# Substitutions in an antibody Fv against a carboxymuconolactone decarboxylase-like protein

The target is a bacterial carboxymuconolactone decarboxylase-like domain-containing protein.

Target sequence: MIGIIDSAISSRFFQLVNESSLTVTGLSFELGGAHMLTPRSFDLSSGTRLPNPPRSVRRPRLVGEPGFEKGSVMTTTANRAEIEADIKETLGLVPHFFSSIPTELLGPEWEIFKRIELGETLIPNKYKELIGVGLHAETKCRYCSLFHTEAAKLFGATDEEVQEAVHYAKASLGWSAYINGMQEDYDQFAKELDQVTAYVRAKAA

Starting Fv, numbered sequentially along each chain: VH: QVQLVQSGAEVKKPGASVKVSCKAFGYTFTDFAIHWVRQAPGQGLEWVGWIKALTDETNYAQKFQGRVTMTRDTSISTAYMELSRLRSDDTAVYYCARRGLMSIALDIWGQGTMVTVSS VL: DIQMTQSPSSVSASVGDRVTIACRASESTGGPVNWYQQRPGKAPQLLIYATDKLQSGVPSRFSGSGSGTDFTLTINSLQPEDFATYYCQQEVDEIYTFGGGTKLEIK

Predicted starting complex, target first:
């Protein structure tokens, strides 16, 4: 692991494509069950969108108040040494490109990276990395492609799954080129998609 | 110091339930999943399931479906495993363990909780 | 579900020996294998992750290798503290499976 991440590329920046990625292409829609990336999915510490947090839950305590507990919120008071110690514990080193990030930004960026890239969320980490493989096949970022490929394998992706992610991106981008090149009427496209999904649902019933 | 500290040993009769706790120290609890793994006396490790601390999502081994419930309380960084309708073959040490951030491996383990089920 | 078969189930060896423990998956997943060490009366500890990466604090005499269905843990120059049981583990679709264990006894 640590040897794989010695390159400045092994970091987390690539968690954007999943099986419910309705934002990837118009032809890859899957209706129903979409509960991705909404503010509600990030408000899970309180349970649901219910208006009432549990009454047994005390108000969050501010830094310096009696009973303040570490890890409840990001703190802007951590010094750079403490932030870098946590990075080193997690990654085995402080990547060189982190050194240009100002201290007041590094802490928050690192906490977001841990939550989104490394943390256990709705999407298993393998698929987060495969999303990155597909995304950066289009952006043509060589750092990103190397990172996401190696990170996907760390989370159990096979060579065949990495190849599939690339081919899927290629196919969907090819359809983008075709349909936009032909200037297909959007209203007709949307109407026909409604018909297709109705047919599929009726056939699956 | 990063560690998981579990509740103490339990002795139960067949048919009862047991709830084991696992308190996390020294790290951001909600970034991780907690796994539960048991070990009957003289036997190997058996995966029971996991809970994602952030989302409350759970996944249980098929053998335990319908008998195990995993929960957590993020305000005290604590995960719980409850096993119901206990049988004598549920006698085991129950471990909680955390998945590391950089792999699928279980990098930190609790000390274990002995659960004994006897008449 | 994947089944993980470890062999041998036990092995006796002398200090200084090279010991190899095998772990075979019932089918190839392409995924990594992890190894855990459990000393008598203690909780398991992560030893090797991602098939061949040493966990922090693990001596370099330990190494892991393998691919497909066949994985190995190797201990070069066995030490008295290496008396323990070793477990391999794999994950498929967020389901975890452990091998049956290999008990290493020091002669």
């Amino acid at each position: 692991m640590i040897g794989i991440i010695d390159s400045a590329i092994s970091s987390r920046f690539f968690q954007l494509v999943n099986e419910s990625s309705l934002t990837v292409t118009g032809l890859s829609f899957e209706l129903g069950g979409a509960h991705m990336l909404t503010p509600r999915s990030f408000d899970l510490s309180s349970g649901t969108r219910l208006p009432n947090p549990p009454r047994s839950v005390r108000r969050p305590r501010l830094v310096g108040e009696p009973g303040f507990e570490k890890g409840s919120v990001m703190t802007t008071t951590a010094n750079r040494a403490e932030i870098e110690a946590d990075i080193k514990e997690t990654l085995g080193l402080v990547p060189h490109f982190f050194s240009s990030i100002p201290t007041e930004l590094l802490g928050p960026e690192w906490e977001i990276f841990k939550r989104i890239e490394l943390g256990e969320t709705l999407i298993p980490n393998k698929y987060k990395e495969l999303i990155g493989v597909g995304l950066h096949a289009e952006t043509k970022c060589r750092y990103c492609s190397l990172f996401h490929t190696e990170a996907a394998k760390l989370f159990g992706a096979t060579d065949e799954e990495v190849q599939e992610a690339v081919h899927y991106a290629k196919a969907s981008l090819g359809w983008s080129a075709y349909i936009n090149g032909m200037q297909e009427d959007y209203d007709q496209f949307a109407k026909e998609l409604d018909q297709v999904t109705a047919y599929v649902r009726a056939k699956a019933a | 110091q990063v560690q998981l500290v579990q509740s103490g040993a339990e002795v139960k009769k067949p048919g009862a339930s047991v709830k084991v706790s696992c308190k996390a120290f020294g790290y951001t609890f909600t970034d991780f999943a907690i796994h539960w793994v048991r070990q009957a006396p003289g036997q190997g490790l058996e995966w029971v399931g996991w809970i994602k601390a952030l989302t409350d999502e759970t996944n249980y081994a098929q053998k335990f479906q319908g008998r195990v419930t995993m929960t957590r309380d993020t305000s005290i960084s604590t995960a719980y495993m409850e096993l119901s309708r206990l049988r004598s073959d549920d006698t085991a040490v129950y471990y909680c363990a955390r998945r590391g951030l950089m792999s699928i491996a279980l990098d930190i383990w609790g000390q274990g909780t002995m659960v004994t089920v006897s008449s | 579900d994947i089944q993980m078969t470890q062999s041998p189930s036990s092995v006796s060896a002398s200090v200084g020996d090279r010991v190899t423990i095998a772990c075979r998956a019932s089918e190839s997943t392409g995924g990594p294998v992890n190894w855990y060490q459990q000393r008598p009366g203690k909780a398991p500890q992560l030893l090797i992750y991602a098939t061949d990466k040493l966990q922090s604090g693990v001596p370099s005499r330990f190494s892991g290798s393998g691919s497909g269905t066949d994985f190995t843990l190797t201990i070069n120059s066995l030490q008295p503290e290496d008396f323990a049981t070793y477990y391999c583990q794999q994950e498929v679709d967020e389901i975890y499976t452990f091998g049956g264990g290999t008990k290493l006894e020091i002669k």

All structures here are predicted, and every binding outcome is computed from them rather than measured.

## Trial 1: heavy-chain M102->F

Heavy-chain M102->F replaces a CDR-H3 methionine resting against target T90, L91 and L118. The variant ranks far worse than the start and has no reliable pose. A rigid ring may fit this surface less readily than a flexible methionine.

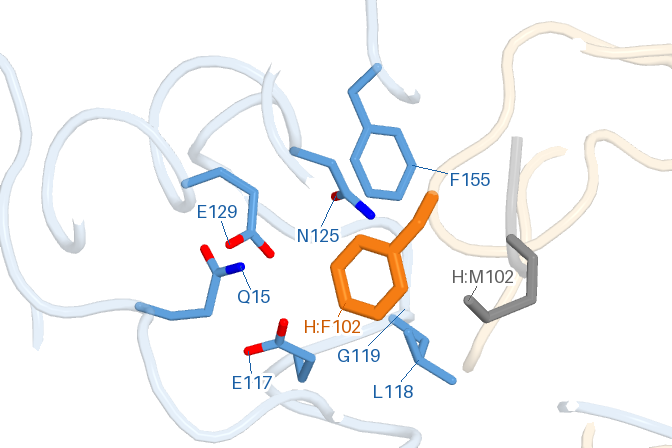
Heavy-chain M102->F, with the old side chain gray, the new one orange and target residues blue, including L118, N125 and F155. Here and below, any dashes link polar atoms that lie close in one sampled model; the description keeps to bonds found in a majority of the models.

## Trial 2: light-chain G31->N

In CDR-L1, light-chain G31->N adds a side chain where glycine grazes target G156. This is predicted to weaken binding greatly. The complex becomes uncertain, perhaps because the loop needs glycine's small size or backbone freedom.

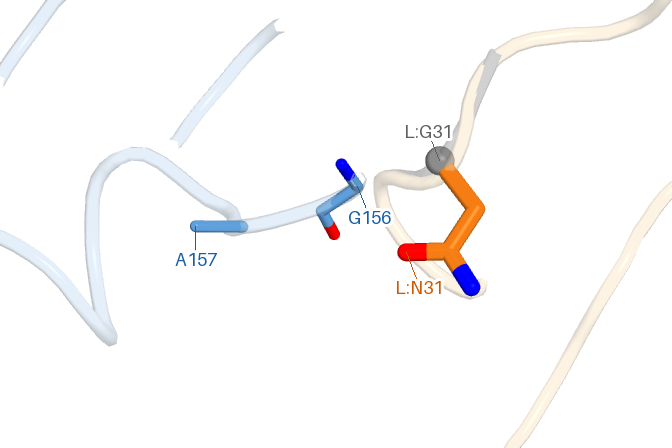
Light-chain G31->N beside target G156 and A157.

## Trial 3: light-chain T29->R

Light-chain T29->R alters a CDR-L1 residue in marginal contact with target T158. The ranking is essentially unchanged, and threonine stays. Arginine finds no consistent partner, which probably explains why its charge matters little.

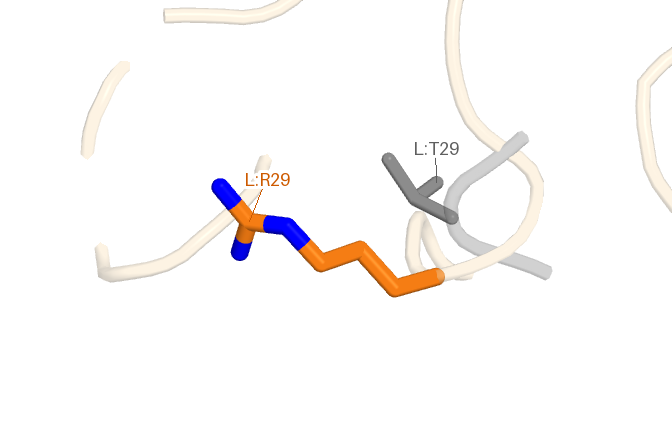
Light-chain T29->R, with no target residue close enough to show.

## Trial 4: heavy-chain K52->R

Heavy-chain K52->R exchanges a CDR-H2 lysine that lies against target E120 and hydrogen-bonds to the backbone of target T121. It ranks far worse, leaving no dependable model of the contacts. Since the charge is conserved, arginine's broader tip may be the difficulty.

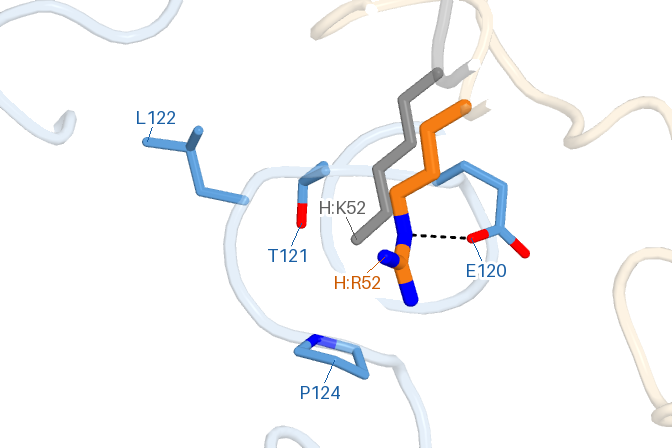
Heavy-chain K52->R with target E120, T121, L122 and P124.

## Trial 5: light-chain E94->Y

Light-chain E94->Y removes a CDR-L3 glutamate that touches target P124 and sits near the like charge of target E120. Predicted binding weakens sharply, and the Fv cannot be placed with confidence. The bulk of tyrosine may outweigh any relief of repulsion.

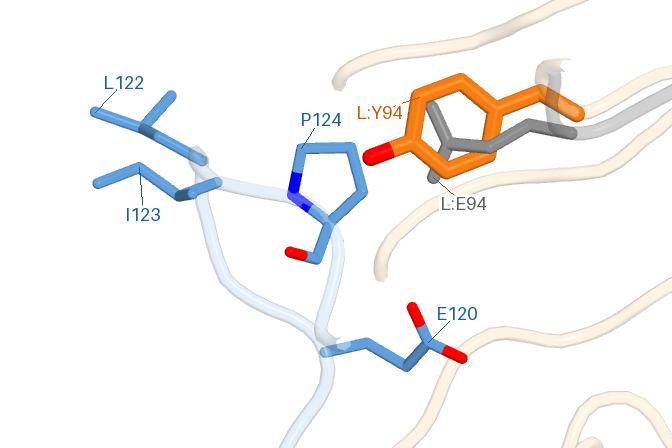
Light-chain E94->Y near target E120, L122, I123 and P124.

## Trial 6: heavy-chain L101->N

Heavy-chain L101->N puts an amide where a CDR-H3 leucine meets target T90, K114 and L118. The result ranks far worse. No trustworthy pose emerges, plausibly because a small polar side chain covers the nonpolar parts of these residues poorly.

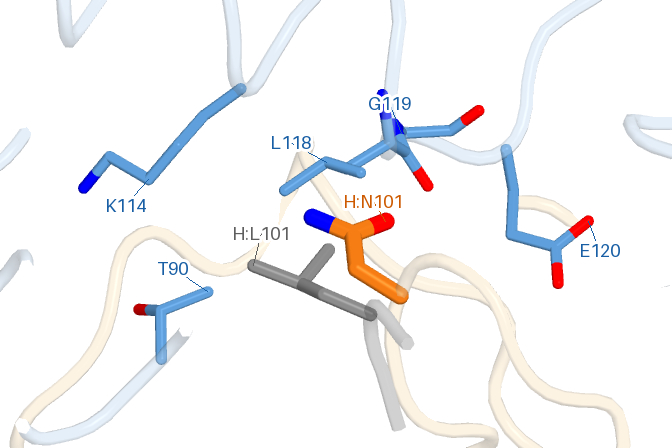
Heavy-chain L101->N among target T90, K114 and L118.

## Trial 7: heavy-chain L101->W

Heavy-chain L101->W puts an indole in place of the same leucine, against target T90, K114 and L118. It is predicted to strengthen binding, and the variant becomes the best design so far.

Tryptophan keeps these contacts and adds a hydrogen bond to target T90, so it likely helps by combining a broad nonpolar face with a donor. The pose also shifts. Heavy-chain R99 gains a hydrogen bond to target N125, and heavy-chain L54 reaches target T121. Heavy-chain A33 and K52 stop packing against target E120, which now hydrogen-bonds to that alanine's backbone.

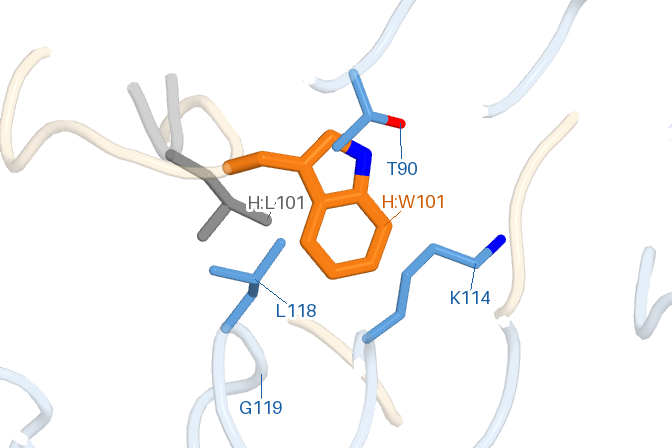
Heavy-chain L101->W among target T90, K114 and L118.

## Trial 8: heavy-chain T55->V

In CDR-H2, heavy-chain T55->V swaps a hydroxyl for a methyl on a residue contacting target T121 and L122. It ranks worse than the best design so far. Valine keeps both contacts in a shifted pose, where heavy-chain K52 regains target E120 and heavy-chain L54 loses target T121. Threonine's hydroxyl may help position the loop.

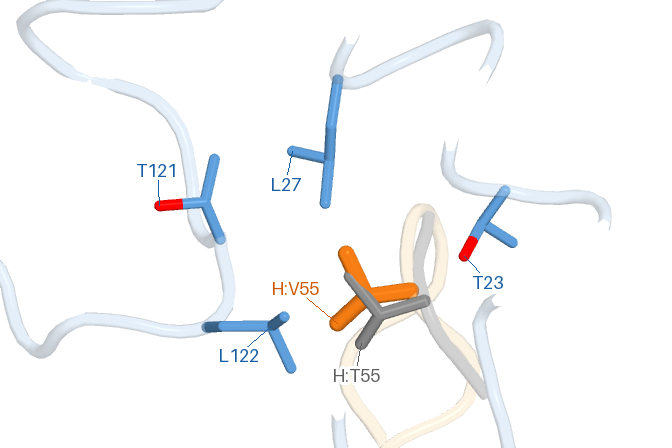
Heavy-chain T55->V with target T23, L27, T121 and L122.

## Trial 9: heavy-chain K52->T

Heavy-chain K52->T shortens the side chain that hydrogen-bonds to the backbone of target T121. A large weakening of binding is predicted, with no reliable pose. Taken with the arginine variant, this suggests that the site needs both lysine's reach and its compact tip.

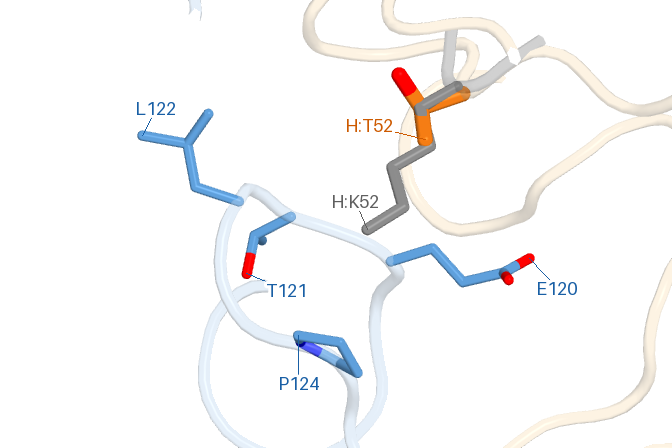
Heavy-chain K52->T with target E120, T121, L122 and P124.

## Trial 10: heavy-chain R99->V

Heavy-chain R99->V replaces a CDR-H3 arginine that forms a salt bridge with target E120, lies against target E120 and F155, and hydrogen-bonds to target N125 and the L118 backbone. The variant ranks far worse. Its placement is uncertain, presumably because a short nonpolar side chain supplies none of those polar interactions.

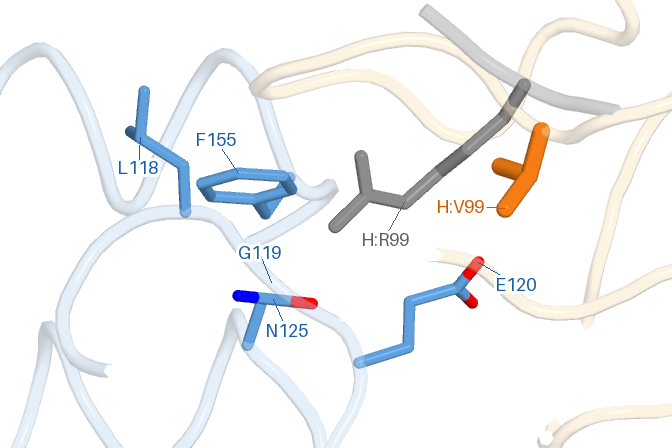
Heavy-chain R99->V facing target L118, E120, N125 and F155.

## Trial 11: light-chain T29->F

Light-chain T29->F introduces a ring where threonine brushes target T158. Predicted binding is about the same, and the substitution is not kept. Although the pose moves, phenylalanine also only skims that residue. As with arginine, the position seems too peripheral to matter much.

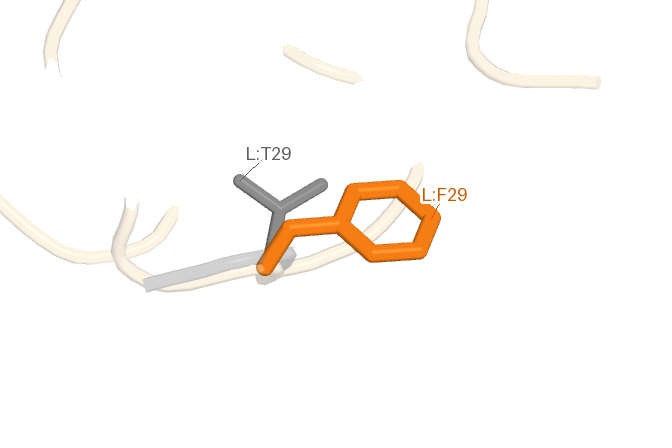
Light-chain T29->F, with no target residue close enough to show.

## Trial 12: heavy-chain R99->Q

Heavy-chain R99->Q substitutes a neutral amide for the arginine engaging target L118, E120, N125 and F155. This is predicted to weaken binding greatly, and no convincing complex results. Glutamine can hydrogen-bond but fares like valine, which implies that charge and length matter beyond polarity alone.

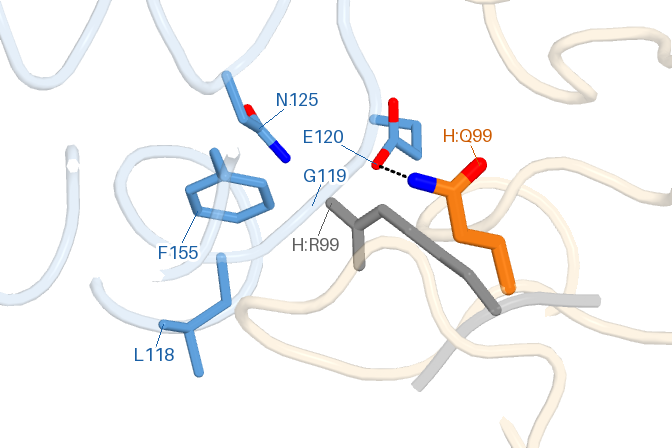
Heavy-chain R99->Q facing target L118, E120, N125 and F155.

## Trial 13: heavy-chain T55->M

Heavy-chain T55->M lengthens the residue lying against target T121 and L122. It ranks far worse, and its contacts cannot be assigned reliably. Methionine lacks the hydroxyl, as valine does, and its extra length may also crowd the target loop.

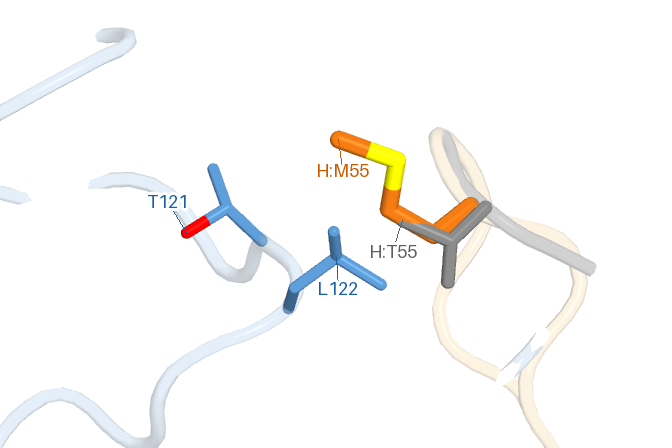
Heavy-chain T55->M beside target T121 and L122.

## Trial 14: heavy-chain D31->N

Heavy-chain D31->N neutralizes a CDR-H1 aspartate that has a salt bridge to target R115 and a backbone-to-backbone hydrogen bond with target E120. The variant ranks better, and the substitution is carried forward alongside heavy-chain W101.

Asparagine hydrogen-bonds to target R115 and preserves the backbone bond, while a shift in pose brings heavy-chain M102 against target A151. A neutral residue may suit a surface that also carries acidic groups. However, the aspartate's close approach to target E111 is already gone after trial 7, so relief of that pairing is an unlikely explanation.

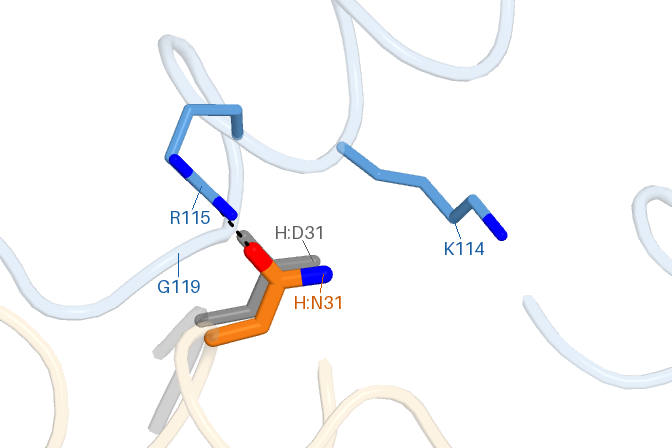
Heavy-chain D31->N near target K114, R115 and G119.

## Trial 15: light-chain G30->M

Light-chain G30->M gives a long side chain to a CDR-L1 position that just reaches target T158. Binding is predicted to weaken. Methionine settles against that threonine and light-chain D93 gains a hydrogen bond to target Y127, but heavy-chain M102 loses target A151. The added contacts may not repay that loss or the reduced flexibility of the loop.

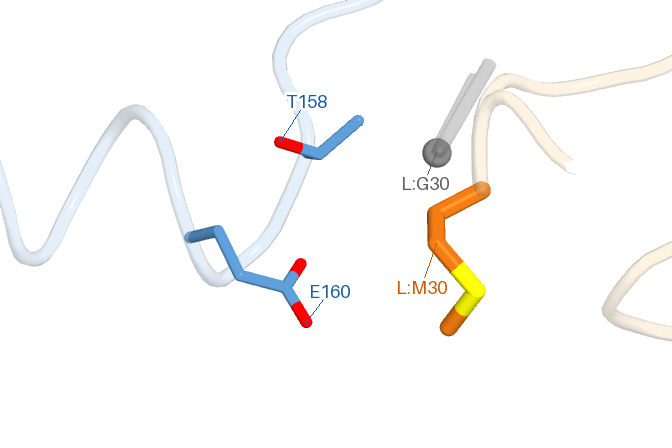
Light-chain G30->M beside target T158 and E160.

## Trial 16: heavy-chain D107->L

Heavy-chain D107->L replaces a CDR-H3 aspartate that has no persistent contact with the target. It ranks better, giving a new best design so far. Leucine has no persistent contact either, so the contacts do not explain the gain. An indirect effect on loop shape or net charge is possible.

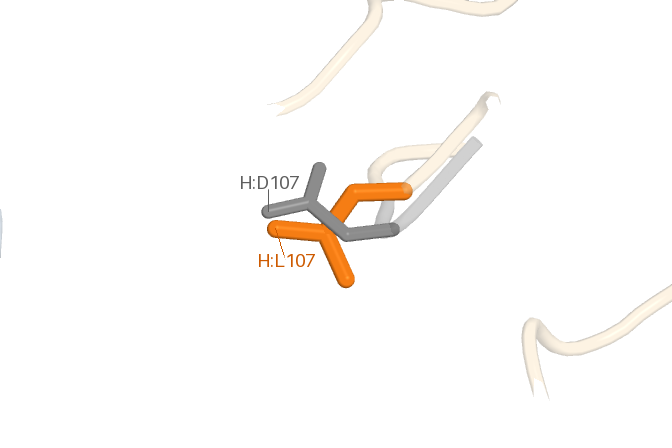
Heavy-chain D107->L, with no target residue close enough to show.

## Trial 17: heavy-chain E57->R

Heavy-chain E57->R reverses the charge of a CDR-H2 residue that lightly touches target L122. The variant ranks about level with the best design so far and is not kept. Arginine lies more fully against that leucine in a shifted pose, apparently without net benefit.

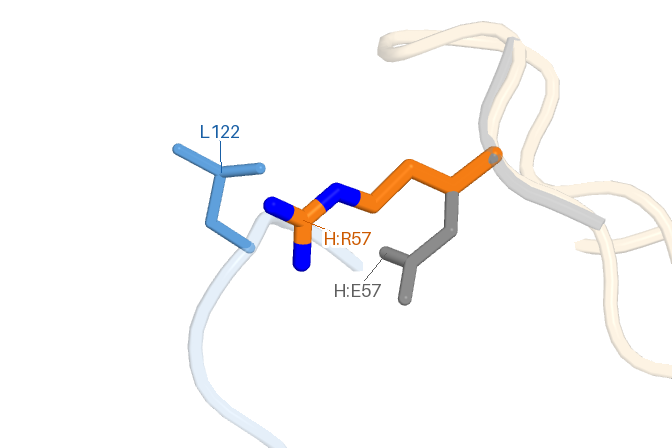
Heavy-chain E57->R beside target L122.

## Heavy-chain D31->N + L101->W + D107->L

The best design overall carries heavy-chain D31->N + L101->W + D107->L. It ranks far better than the start, and its interface is predicted with moderate confidence.

Final sequence: VH: QVQLVQSGAEVKKPGASVKVSCKAFGYTFTNFAIHWVRQAPGQGLEWVGWIKALTDETNYAQKFQGRVTMTRDTSISTAYMELSRLRSDDTAVYYCARRGWMSIALLIWGQGTMVTVSS VL: DIQMTQSPSSVSASVGDRVTIACRASESTGGPVNWYQQRPGKAPQLLIYATDKLQSGVPSRFSGSGSGTDFTLTINSLQPEDFATYYCQQEVDEIYTFGGGTKLEIK

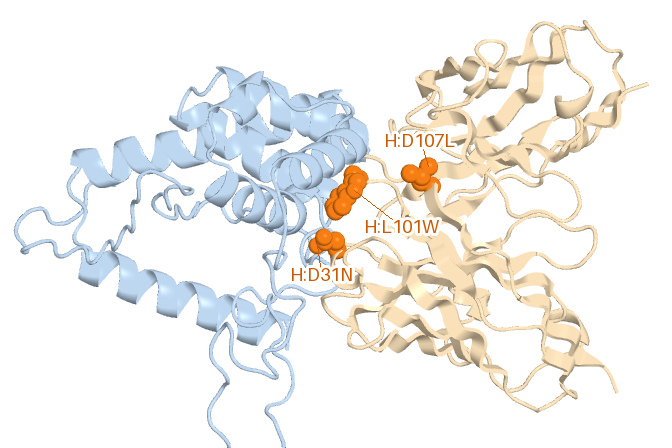
The whole final complex, with the target pale blue, the Fv pale orange and the side chains that differ from the start as orange spheres.

The predictions favor a binder whose heavy chain holds the target loop around E120 through well-placed polar groups. Heavy-chain R99 supplies a long, positive partner for target E120, heavy-chain K52 reaches the backbone of target T121, and the small, polar heavy-chain T55 fits against target T121 and L122. Even conservative replacements rank worse at these positions. Beside target R115, a neutral amide is preferred to an acid at heavy-chain position 31.

CDR-H3 provides much of the nonpolar contact. The models favor tryptophan at heavy-chain position 101, against target T90, K114 and L118, and flexible methionine at 102, which ends up against target L118, F147, A151 and L154. Leucine is preferred to aspartate at heavy-chain position 107, for reasons that remain unclear.

The light chain makes fewer contacts, but the predictions still favor keeping its G30, G31 and E94. They argue against enlarging those residues, placing a small polar side chain at heavy-chain position 101, or disturbing the polar network around target E120.